How does an antibody hold a surface where greasy side chains and charges lie side by side? This site on the molybdopterin synthase catalytic subunit from Pseudomonadota mixes aromatic rings and methionine with acids and bases. Covering the nonpolar groups can pay, but a charge buried along with them usually needs a partner.

The target sequence: MAIIDVTDEPIMAGQTYEDFCRDNHAAGGISMFVGRVRGGTTDILELEHYPGMTEKALKEISERATKRFQLIDIVIRHRIGAMKSGEDIVLVLAAAPHRHDAIHAVDYVMDFLKTAAPFWKRLTINGVSSWVDARESDQQAAERWG

The starting antibody Fv: VH: EVQLQESGPSLVKPSQTLSLTCSVTGDSVSNGLRSWIRKFPGNKLEYMGYILQFGITDYHPSLKSRISITRDTSKNQYYLQLNSVTTEDTATYYCARGMMDYWGQGTSVTVSS VL: DIVLTQSPATLSVTPGDSVSLSCRASQSIKKYLHWYQQKSHESPRLLIKYRSTLMSGIPSRFSGSGSGTDFTLSINSVETEDFGMYFCQQIYGDQITFGGGTKLEIK

Structure prediction before any mutation:
Amino acid sequence: MAIIDVTDEPIMAGQTYEDFCRDNHAAGGISMFVGRVRGGTTDILELEHYPGMTEKALKEISERATKRFQLIDIVIRHRIGAMKSGEDIVLVLAAAPHRHDAIHAVDYVMDFLKTAAPFWKRLTINGVSSWVDARESDQQAAERWG
Amino acid sequence: EVQLQESGPSLVKPSQTLSLTCSVTGDSVSNGLRSWIRKFPGNKLEYMGYILQFGITDYHPSLKSRISITRDTSKNQYYLQLNSVTTEDTATYYCARGMMDYWGQGTSVTVSS
Amino acid sequence: DIVLTQSPATLSVTPGDSVSLSCRASQSIKKYLHWYQQKSHESPRLLIKYRSTLMSGIPSRFSGSGSGTDFTLSINSVETEDFGMYFCQQIYGDQITFGGGTKLEIK
Repeated sequence: MAIIDVTDEPIMAGQTYEDFCRDNHAAGGISMFVGRVRGGTTDILELEHYPGMTEKALKEISERATKRFQLIDIVIRHRIGAMKSGEDIVLVLAAAPHRHDAIHAVDYVMDFLKTAAPFWKRLTINGVSSWVDARESDQQAAERWG
Repeated sequence: EVQLQESGPSLVKPSQTLSLTCSVTGDSVSNGLRSWIRKFPGNKLEYMGYILQFGITDYHPSLKSRISITRDTSKNQYYLQLNSVTTEDTATYYCARGMMDYWGQGTSVTVSS
Repeated sequence: DIVLTQSPATLSVTPGDSVSLSCRASQSIKKYLHWYQQKSHESPRLLIKYRSTLMSGIPSRFSGSGSGTDFTLSINSVETEDFGMYFCQQIYGDQITFGGGTKLEIK
């Protein structure tokens, strides 16, 4: 059963993985990716989004990945709001009969997350906040494919 | 430089279908959110709907039975189709990207007999 | 739908005046409010996103504040190029909606 979640609460990656494994005992391969906040210990990353729109985009990505890689199950959890260095931003889990499909599904999902869900980033470094233009990042990723 | 440009008829008869094209340059139409917005006489703005990467769409409920937003990645264009128009659909139509940080110039459409 | 009510409908000022434009939401939209300027014969221009984030290239005399249901766009020392229509937009609800606009005009 797919779990698609956008939340301002901490991602419980370890517990989510344990539950996913229990629910997918028959999977031949399980693949996991955790994206984390990088930076100094006082840095704050804040992510903003369009509330319903990103959930729709994540659901579509998961459905396409499931069809393409014949997945047994998939989890996508994405955090929004304020986060410190070392906190988890995103969790992707994929279960498939074969390891190749599970691994590639996670890669596929992450490639499309960068372009399909426009998150806006605000960095606070030593008490000074600035916005990072996510549009420039999206343009650069799109230009690689064109 | 990202540019969006609307094109289509300036006059449409009641009960016909309004079809508009948004031509995109400097960006791929398949990346990110693409919307249609209209401005009625009297400066009222209405968000009509959008299309996302992978073709996910969502529409204003009052338009849902007669609106379609589609795209053609080979032409780098996306489209508005509005069926069964009435004089109340007379407006300036805009295409826009993302959080509406890029807008087309707008195209004026009059629905009249 | 979340209704955005802008006031006043028209604001007549002399260049150099400082002004505040109001946008009130029918329910809380947290910080999910954008401000647009539209001059005659031009497309709308995004000024401020998410209540208070000034877009690149927008003069610092523009600022936004508020939260929940009550929001304000402030222009310190209005300049002649600032005259035109101002719209608020919310992106919190299931449907994106705009306010009815405030016309800023020369006295």

HC and LC mark the antibody's heavy and light chains, each numbered sequentially, as is the target. Every structure and every effect on binding here is a computed prediction, not a measurement.

At the start, HC L33, HC M99 and LC I91 gather around target Y50, HC F54 lies against target I61, R64 and F112, and HC D58 pairs with target K56. Each trial mutates the parent sequence, the best design so far, and is compared with it.

Does HC D101Y+Y102F lose affinity for the target?

Prediction: No, affinity is about the same, and the parent sequence stays. Neither position had a steady contact. HC Y101 now hydrogen-bonds to target E48 and rests on target W131, while HC F102 remains uninvolved. New contacts need not bring a predicted gain.

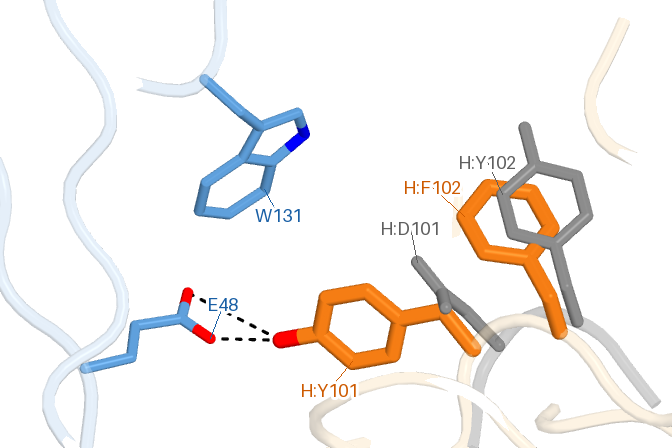
HC D101Y+Y102F near target E48 and W131, with the old binder laid onto the new pose; in close-ups, old side chains are gray, new ones orange and target residues blue. Only one of the repeated predictions is pictured each time, with dashes for its possible hydrogen bonds; a bond that most other predictions lack is treated as absent in the text.

If we made HC M99P + LC Y92K, would its grip loosen?

Prediction: No, it would tighten, and both mutations carry forward. In CDR-H3, proline keeps methionine's backbone hydrogen bond to target Y50 and its packing against target Y50 and W120. LC 92 only grazes target P51 either way, but LC Y32 gains a hydrogen bond to target H49. Proline may steady the loop, though we cannot separate the two mutations.

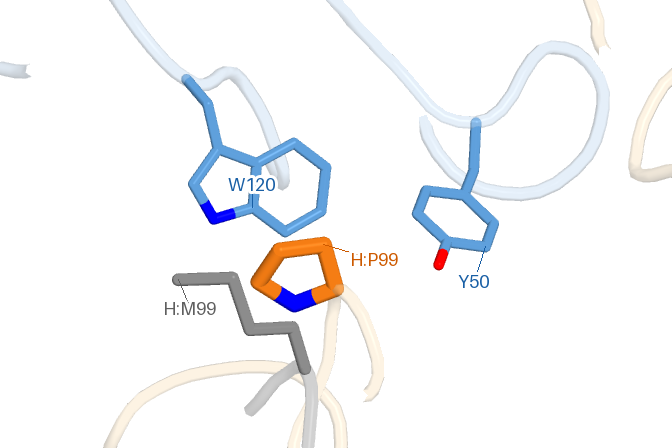
HC M99P beside target Y50 and W120.

Is HC Y50F+P99L + LC Y32S worth synthesizing for tighter binding?

Prediction: No, it probably binds worse, so we keep the parent sequence. There, HC Y50 lies on target M53, HC P99 meets target Y50 and W120, and LC Y32 covers target H49 and P51. The variant has no reliable pose, so its contacts are unknown. Losing proline's rigidity or the LC ring could each matter.

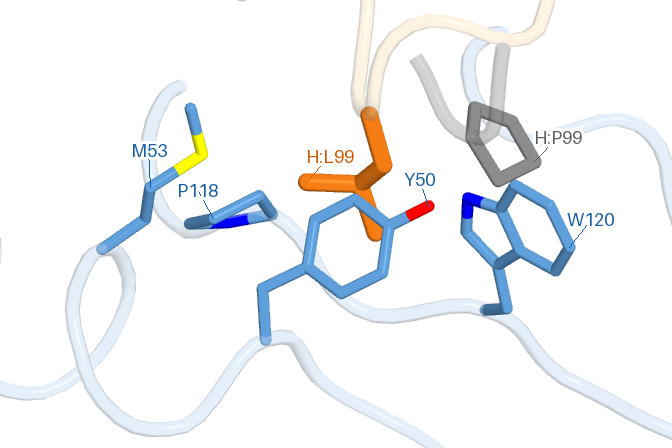
HC P99L with target Y50, M53, P118 and W120.

Would HC D58R + LC Y50W bind less well than the parent sequence?

Prediction: Yes, far less well, and it is dropped. HC D58 formed a salt bridge with target K56, while LC Y50 lay against target E48 and hydrogen-bonded to the target H49 backbone. The variant's placement is too uncertain to read. Arginine might repel the lysine, and tryptophan lacks tyrosine's hydroxyl.

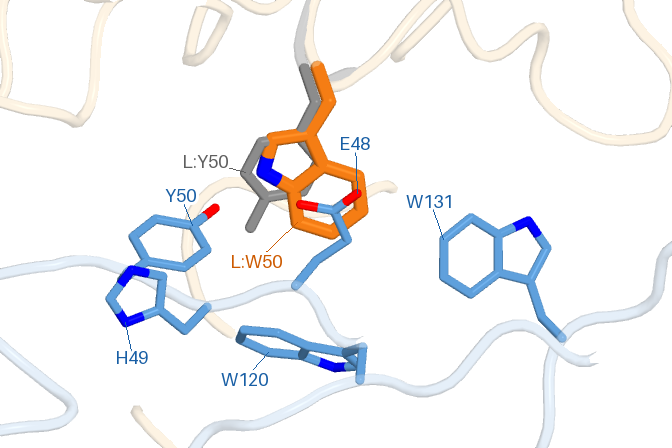
LC Y50W laid onto the earlier design's pose, near target E48, H49, Y50, W120 and W131.

Does HC N31I+D58G cost affinity?

Prediction: No, it gains affinity and becomes the parent sequence. Asparagine at HC 31 brushed target Q139, and isoleucine brushes target R135 as well. HC G58 gives up the salt bridge and scarcely reaches target K56. These contacts do not explain the gain, but they suggest that losing this bridge was not by itself the previous trial's problem.

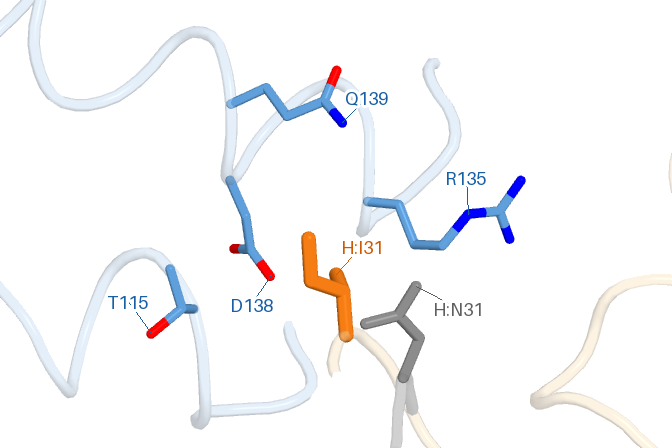
HC N31I near target T115, R135, D138 and Q139.

Would HC R97D+G98L + LC G93A weaken the grip?

Prediction: No, the grip would strengthen, and all three mutations are kept. Reversing the charge at HC 97 trades a salt bridge with target D133 for one with target R135, so this loop can offer a partner to either charge. HC 98 shifts from skimming target W120 to skimming target Y50, and LC 93 has no steady contact before or after. Replacing glycines may stiffen the loops, but no mutation can claim the credit alone.

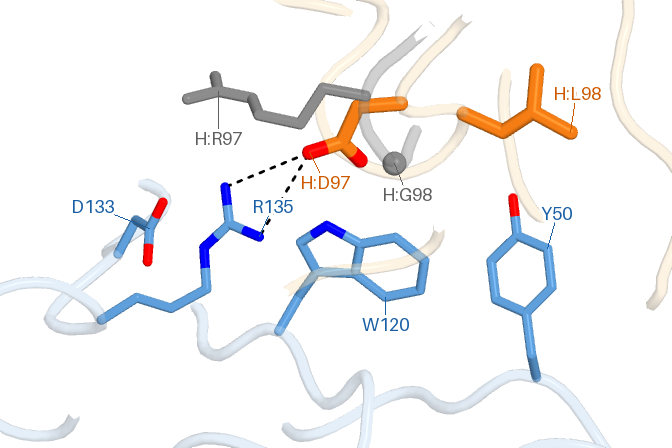
HC R97D+G98L with target Y50, W120, D133 and R135.

If we want tighter binding, should we make HC G32K+F54N?

Prediction: No, binding is probably weaker, and the parent sequence stands. HC F54 in CDR-H2 was nestled among target E60, I61, R64, F112 and A116, whereas asparagine only just reaches A116. A small polar group plausibly leaves that patch uncovered. HC K32, like the glycine before it, grazes target R135, but now brings a like charge.

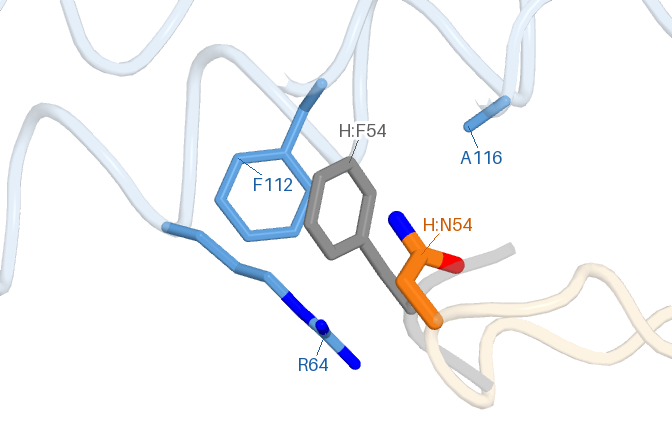
HC F54N near target R64, F112 and A116, with the old binder laid onto the new pose.

Would HC G32D+Y50L+M100Q be a poorer binder than the parent sequence?

Prediction: Yes, poorer, so it is set aside. HC L50 still meets target M53 but cannot make tyrosine's hydrogen bond to target K56. HC M100 lay against target D133, while glutamine only brushes target W120. HC D32 loses glycine's light contacts with target T115 and R135. Both charges have now appeared there in losing variants, so lack of room may matter more than sign.

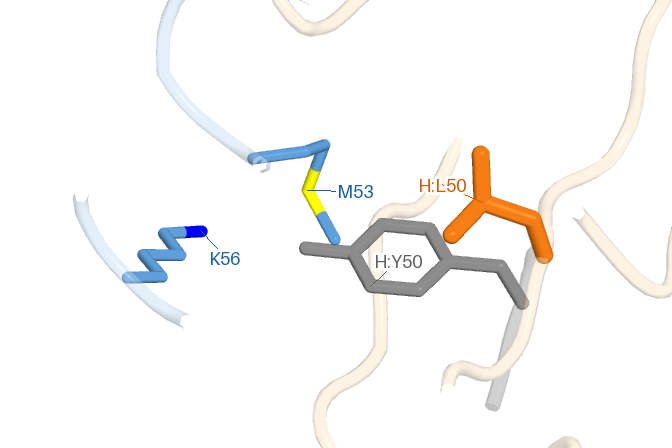
HC Y50L beside target M53 and K56.

Does LC Y32R+I91L give up affinity?

Prediction: Yes, affinity falls, and neither mutation is retained. The LC Y32 ring rested on target H49 and P51, while arginine only skims these and target I80. LC 91 contacts target Y50 with either side chain. As with serine earlier, the flat aromatic face may be what is missed.

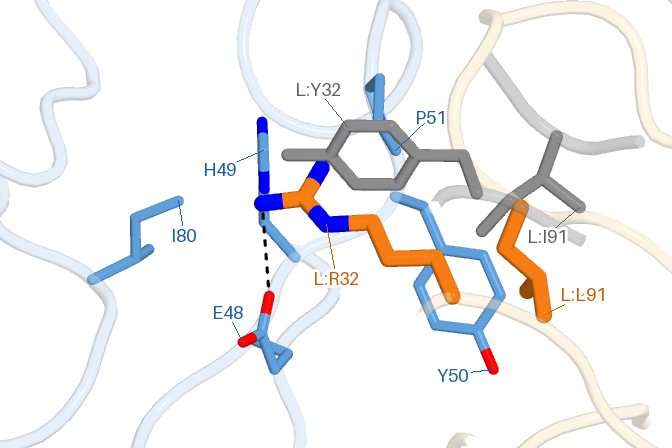
LC Y32R+I91L with target E48, H49, Y50, P51 and I80.

If HC G32D + LC Y50T+I91L were made, would its hold slacken?

Prediction: Yes, it would loosen, leaving the parent sequence in place. LC T50 loses tyrosine's packing on target E48 and its bond to the target H49 backbone, probably because it is too short. HC D32 again finds no steady partner. LC L91 extends from target Y50 to P51 and M53, yet the variant still falls behind.

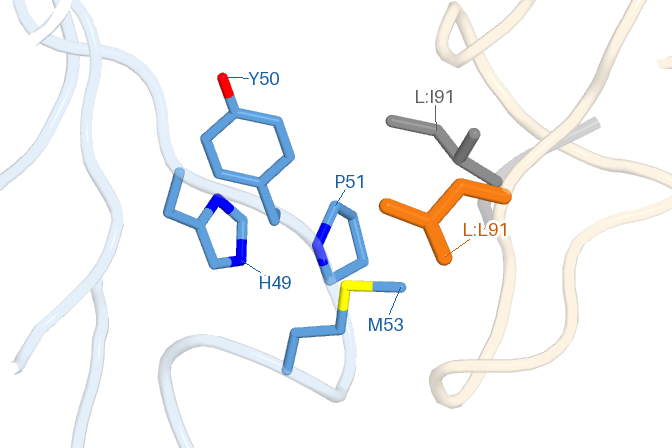
LC I91L with target H49, Y50, P51 and M53.

Is HC F54W + LC D94E+I96P worth making for a tighter complex?

Prediction: Yes, likely worth it, and it becomes the parent sequence. HC W54 keeps target F112, leaves E60, I61 and A116, and reaches T115, Q139, A142 and E143. It hydrogen-bonds to target T115 and, through its backbone, to target R64. A broad ring with a hydrogen-bond donor seems suited to this partly polar patch. LC E94 keeps aspartate's salt bridge to target K56 and adds packing against it, while LC P96 retains target M53 but releases target Y50. The gain belongs to the set.

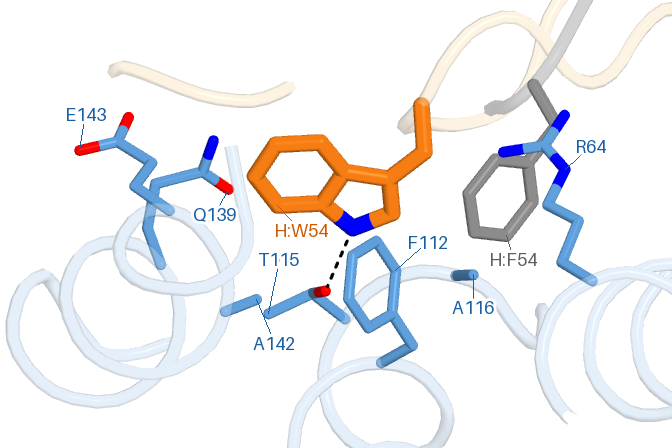
HC F54W among target R64, F112, T115, A116, Q139, A142 and E143.

Would HC Y50V+L98F + LC E94L bind more weakly than the parent sequence?

Prediction: Yes, far more weakly, and it is discarded. LC L94 settles against target G52 and M53, abandoning the salt bridge to target K56. HC L98 had come to touch target Y50, M53 and W120, but phenylalanine keeps only Y50. HC V50 still meets target M53. Leaving the lysine without its acid partner is one plausible cost.

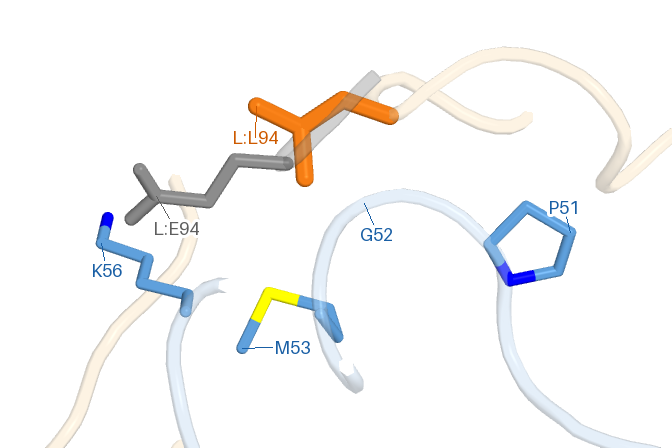
LC E94L near target P51, G52, M53 and K56.

Does HC I31F+L98Y + LC I91V lose affinity?

Prediction: Yes, a great deal is lost, so the parent sequence remains. HC F31 adds target A134 to its contact with Q139, and LC V91 stays on target Y50. HC Y98 keeps target Y50 and W120 but loses M53. Such modest changes hardly explain the drop, though both aromatic replacements at HC 98 accompany large losses, hinting at crowding.

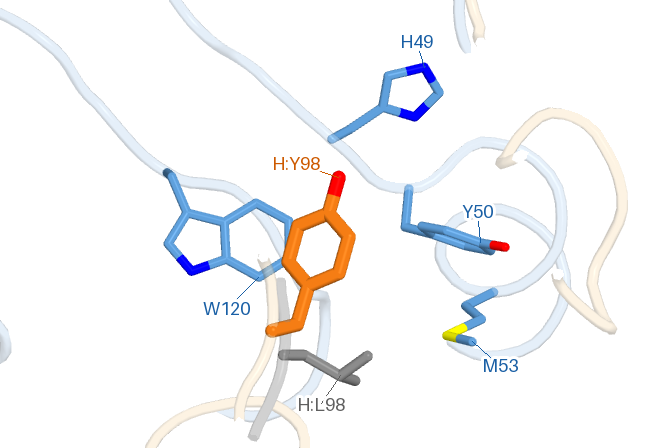
HC L98Y with target H49, Y50, M53 and W120.

Would HC T57K + LC T53S+I91V loosen the grip?

Prediction: No, the grip would tighten, and all three carry forward. LC T53 had no steady contact, whereas serine hydrogen-bonds to target R122 and W131, perhaps because its smaller side chain can approach more easily. HC 57 keeps its backbone bond to target K56, and LC 91 stays on target Y50. Valine there is therefore unlikely to explain the previous loss alone. The gain comes even as HC L98 withdraws from target Y50 and W120.

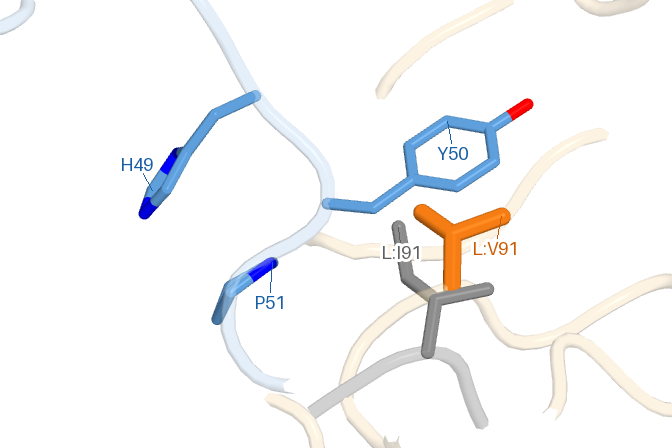
LC I91V beside target H49, Y50 and P51.

Is HC R34W+G55D+M100L worth synthesizing to improve binding?

Prediction: No, it probably binds worse, and we pass it over. HC M100 lay across target W120, V132 and D133, and leucine holds none of them steadily. HC D55 loses glycine's glancing contact with target R64, and neighboring HC W54 loses its bond to target T115. HC 34 has no steady contact either way. Methionine's flexible, nonpolar reach may be something neither leucine nor glutamine supplies.

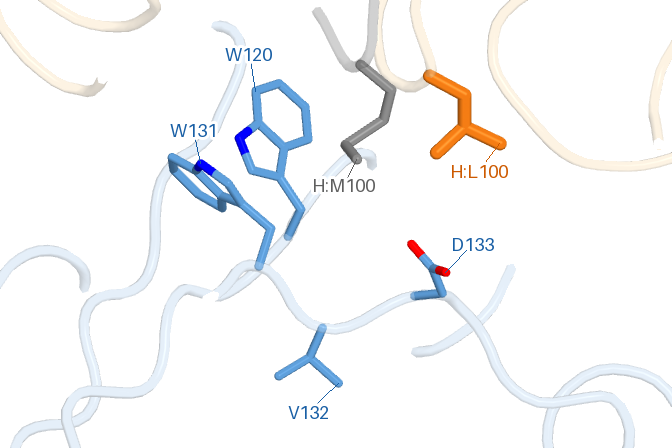
HC M100L near target W120, W131, V132 and D133.

Would HC L52V+P99K bind less well than the parent sequence?

Prediction: Yes, less well, and the parent sequence is kept. Shortening HC L52 swaps packing on target P118 for a faint touch on target A116. HC K99 stays against target W120 and gains hydrogen bonds with target F119 and W120, but loses proline's contact with target Y50. The new bonds apparently do not repay the lost packing or rigidity.

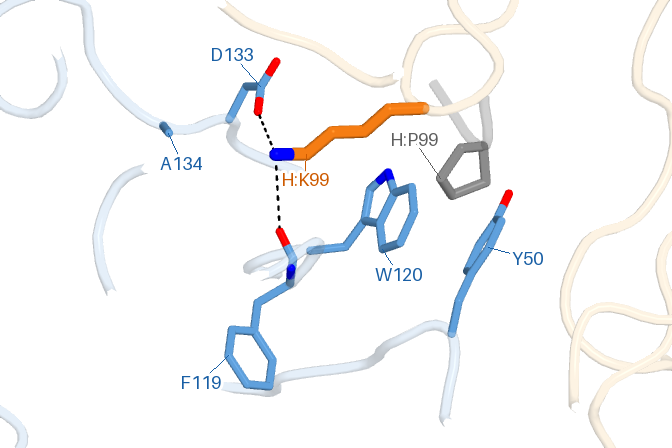
HC P99K with target Y50, F119, W120, D133 and A134.

The best design overall carries HC N31I+F54W+T57K+D58G+R97D+G98L+M99P and LC T53S+I91V+Y92K+G93A+D94E+I96P. It is predicted to bind far better than the start, with a confidently modelled interface.

Its sequence: VH: EVQLQESGPSLVKPSQTLSLTCSVTGDSVSIGLRSWIRKFPGNKLEYMGYILQWGIKGYHPSLKSRISITRDTSKNQYYLQLNSVTTEDTATYYCADLPMDYWGQGTSVTVSS VL: DIVLTQSPATLSVTPGDSVSLSCRASQSIKKYLHWYQQKSHESPRLLIKYRSSLMSGIPSRFSGSGSGTDFTLSINSVETEDFGMYFCQQVKAEQPTFGGGTKLEIK

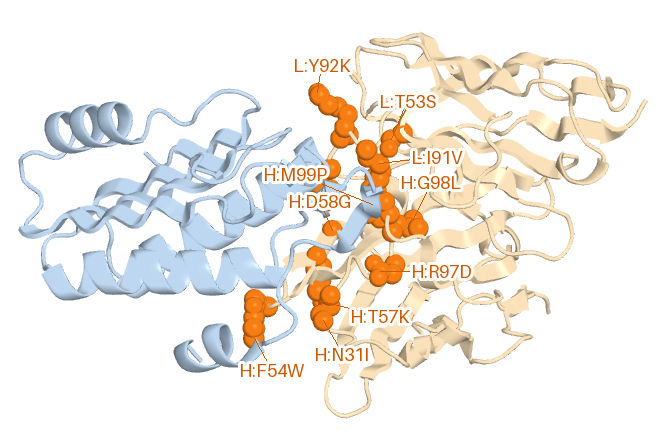
The final complex, with the target pale blue, the binder pale orange and side chains that differ from the start as orange spheres.

So what does this target want? Mutations came in groups, so the lessons for single positions are inferences. The predictions favor nonpolar cover over target Y50, M53 and W120, shared among HC L33, HC Y50, HC P99, LC V91 and LC P96. Beside it, HC M100 reaches across target W120, V132 and D133, and HC L52 covers target P118. They favor a large aromatic at HC 54, with tryptophan spanning target F112 and T115, and tyrosines at LC 32 and LC 50 against target E48, H49 and P51. Around the rim, they favor an acid at LC 94 for target K56 and a small hydroxyl side chain at LC 53 for target R122 and W131.

The predictions disfavor sets that put a charge at HC 32, an aromatic ring at HC 98, a small polar residue at HC 54, arginine at HC 58 or leucine at LC 91. They also argue against replacing those three tyrosines, HC P99 or HC M100, even when the replacement offers a new contact.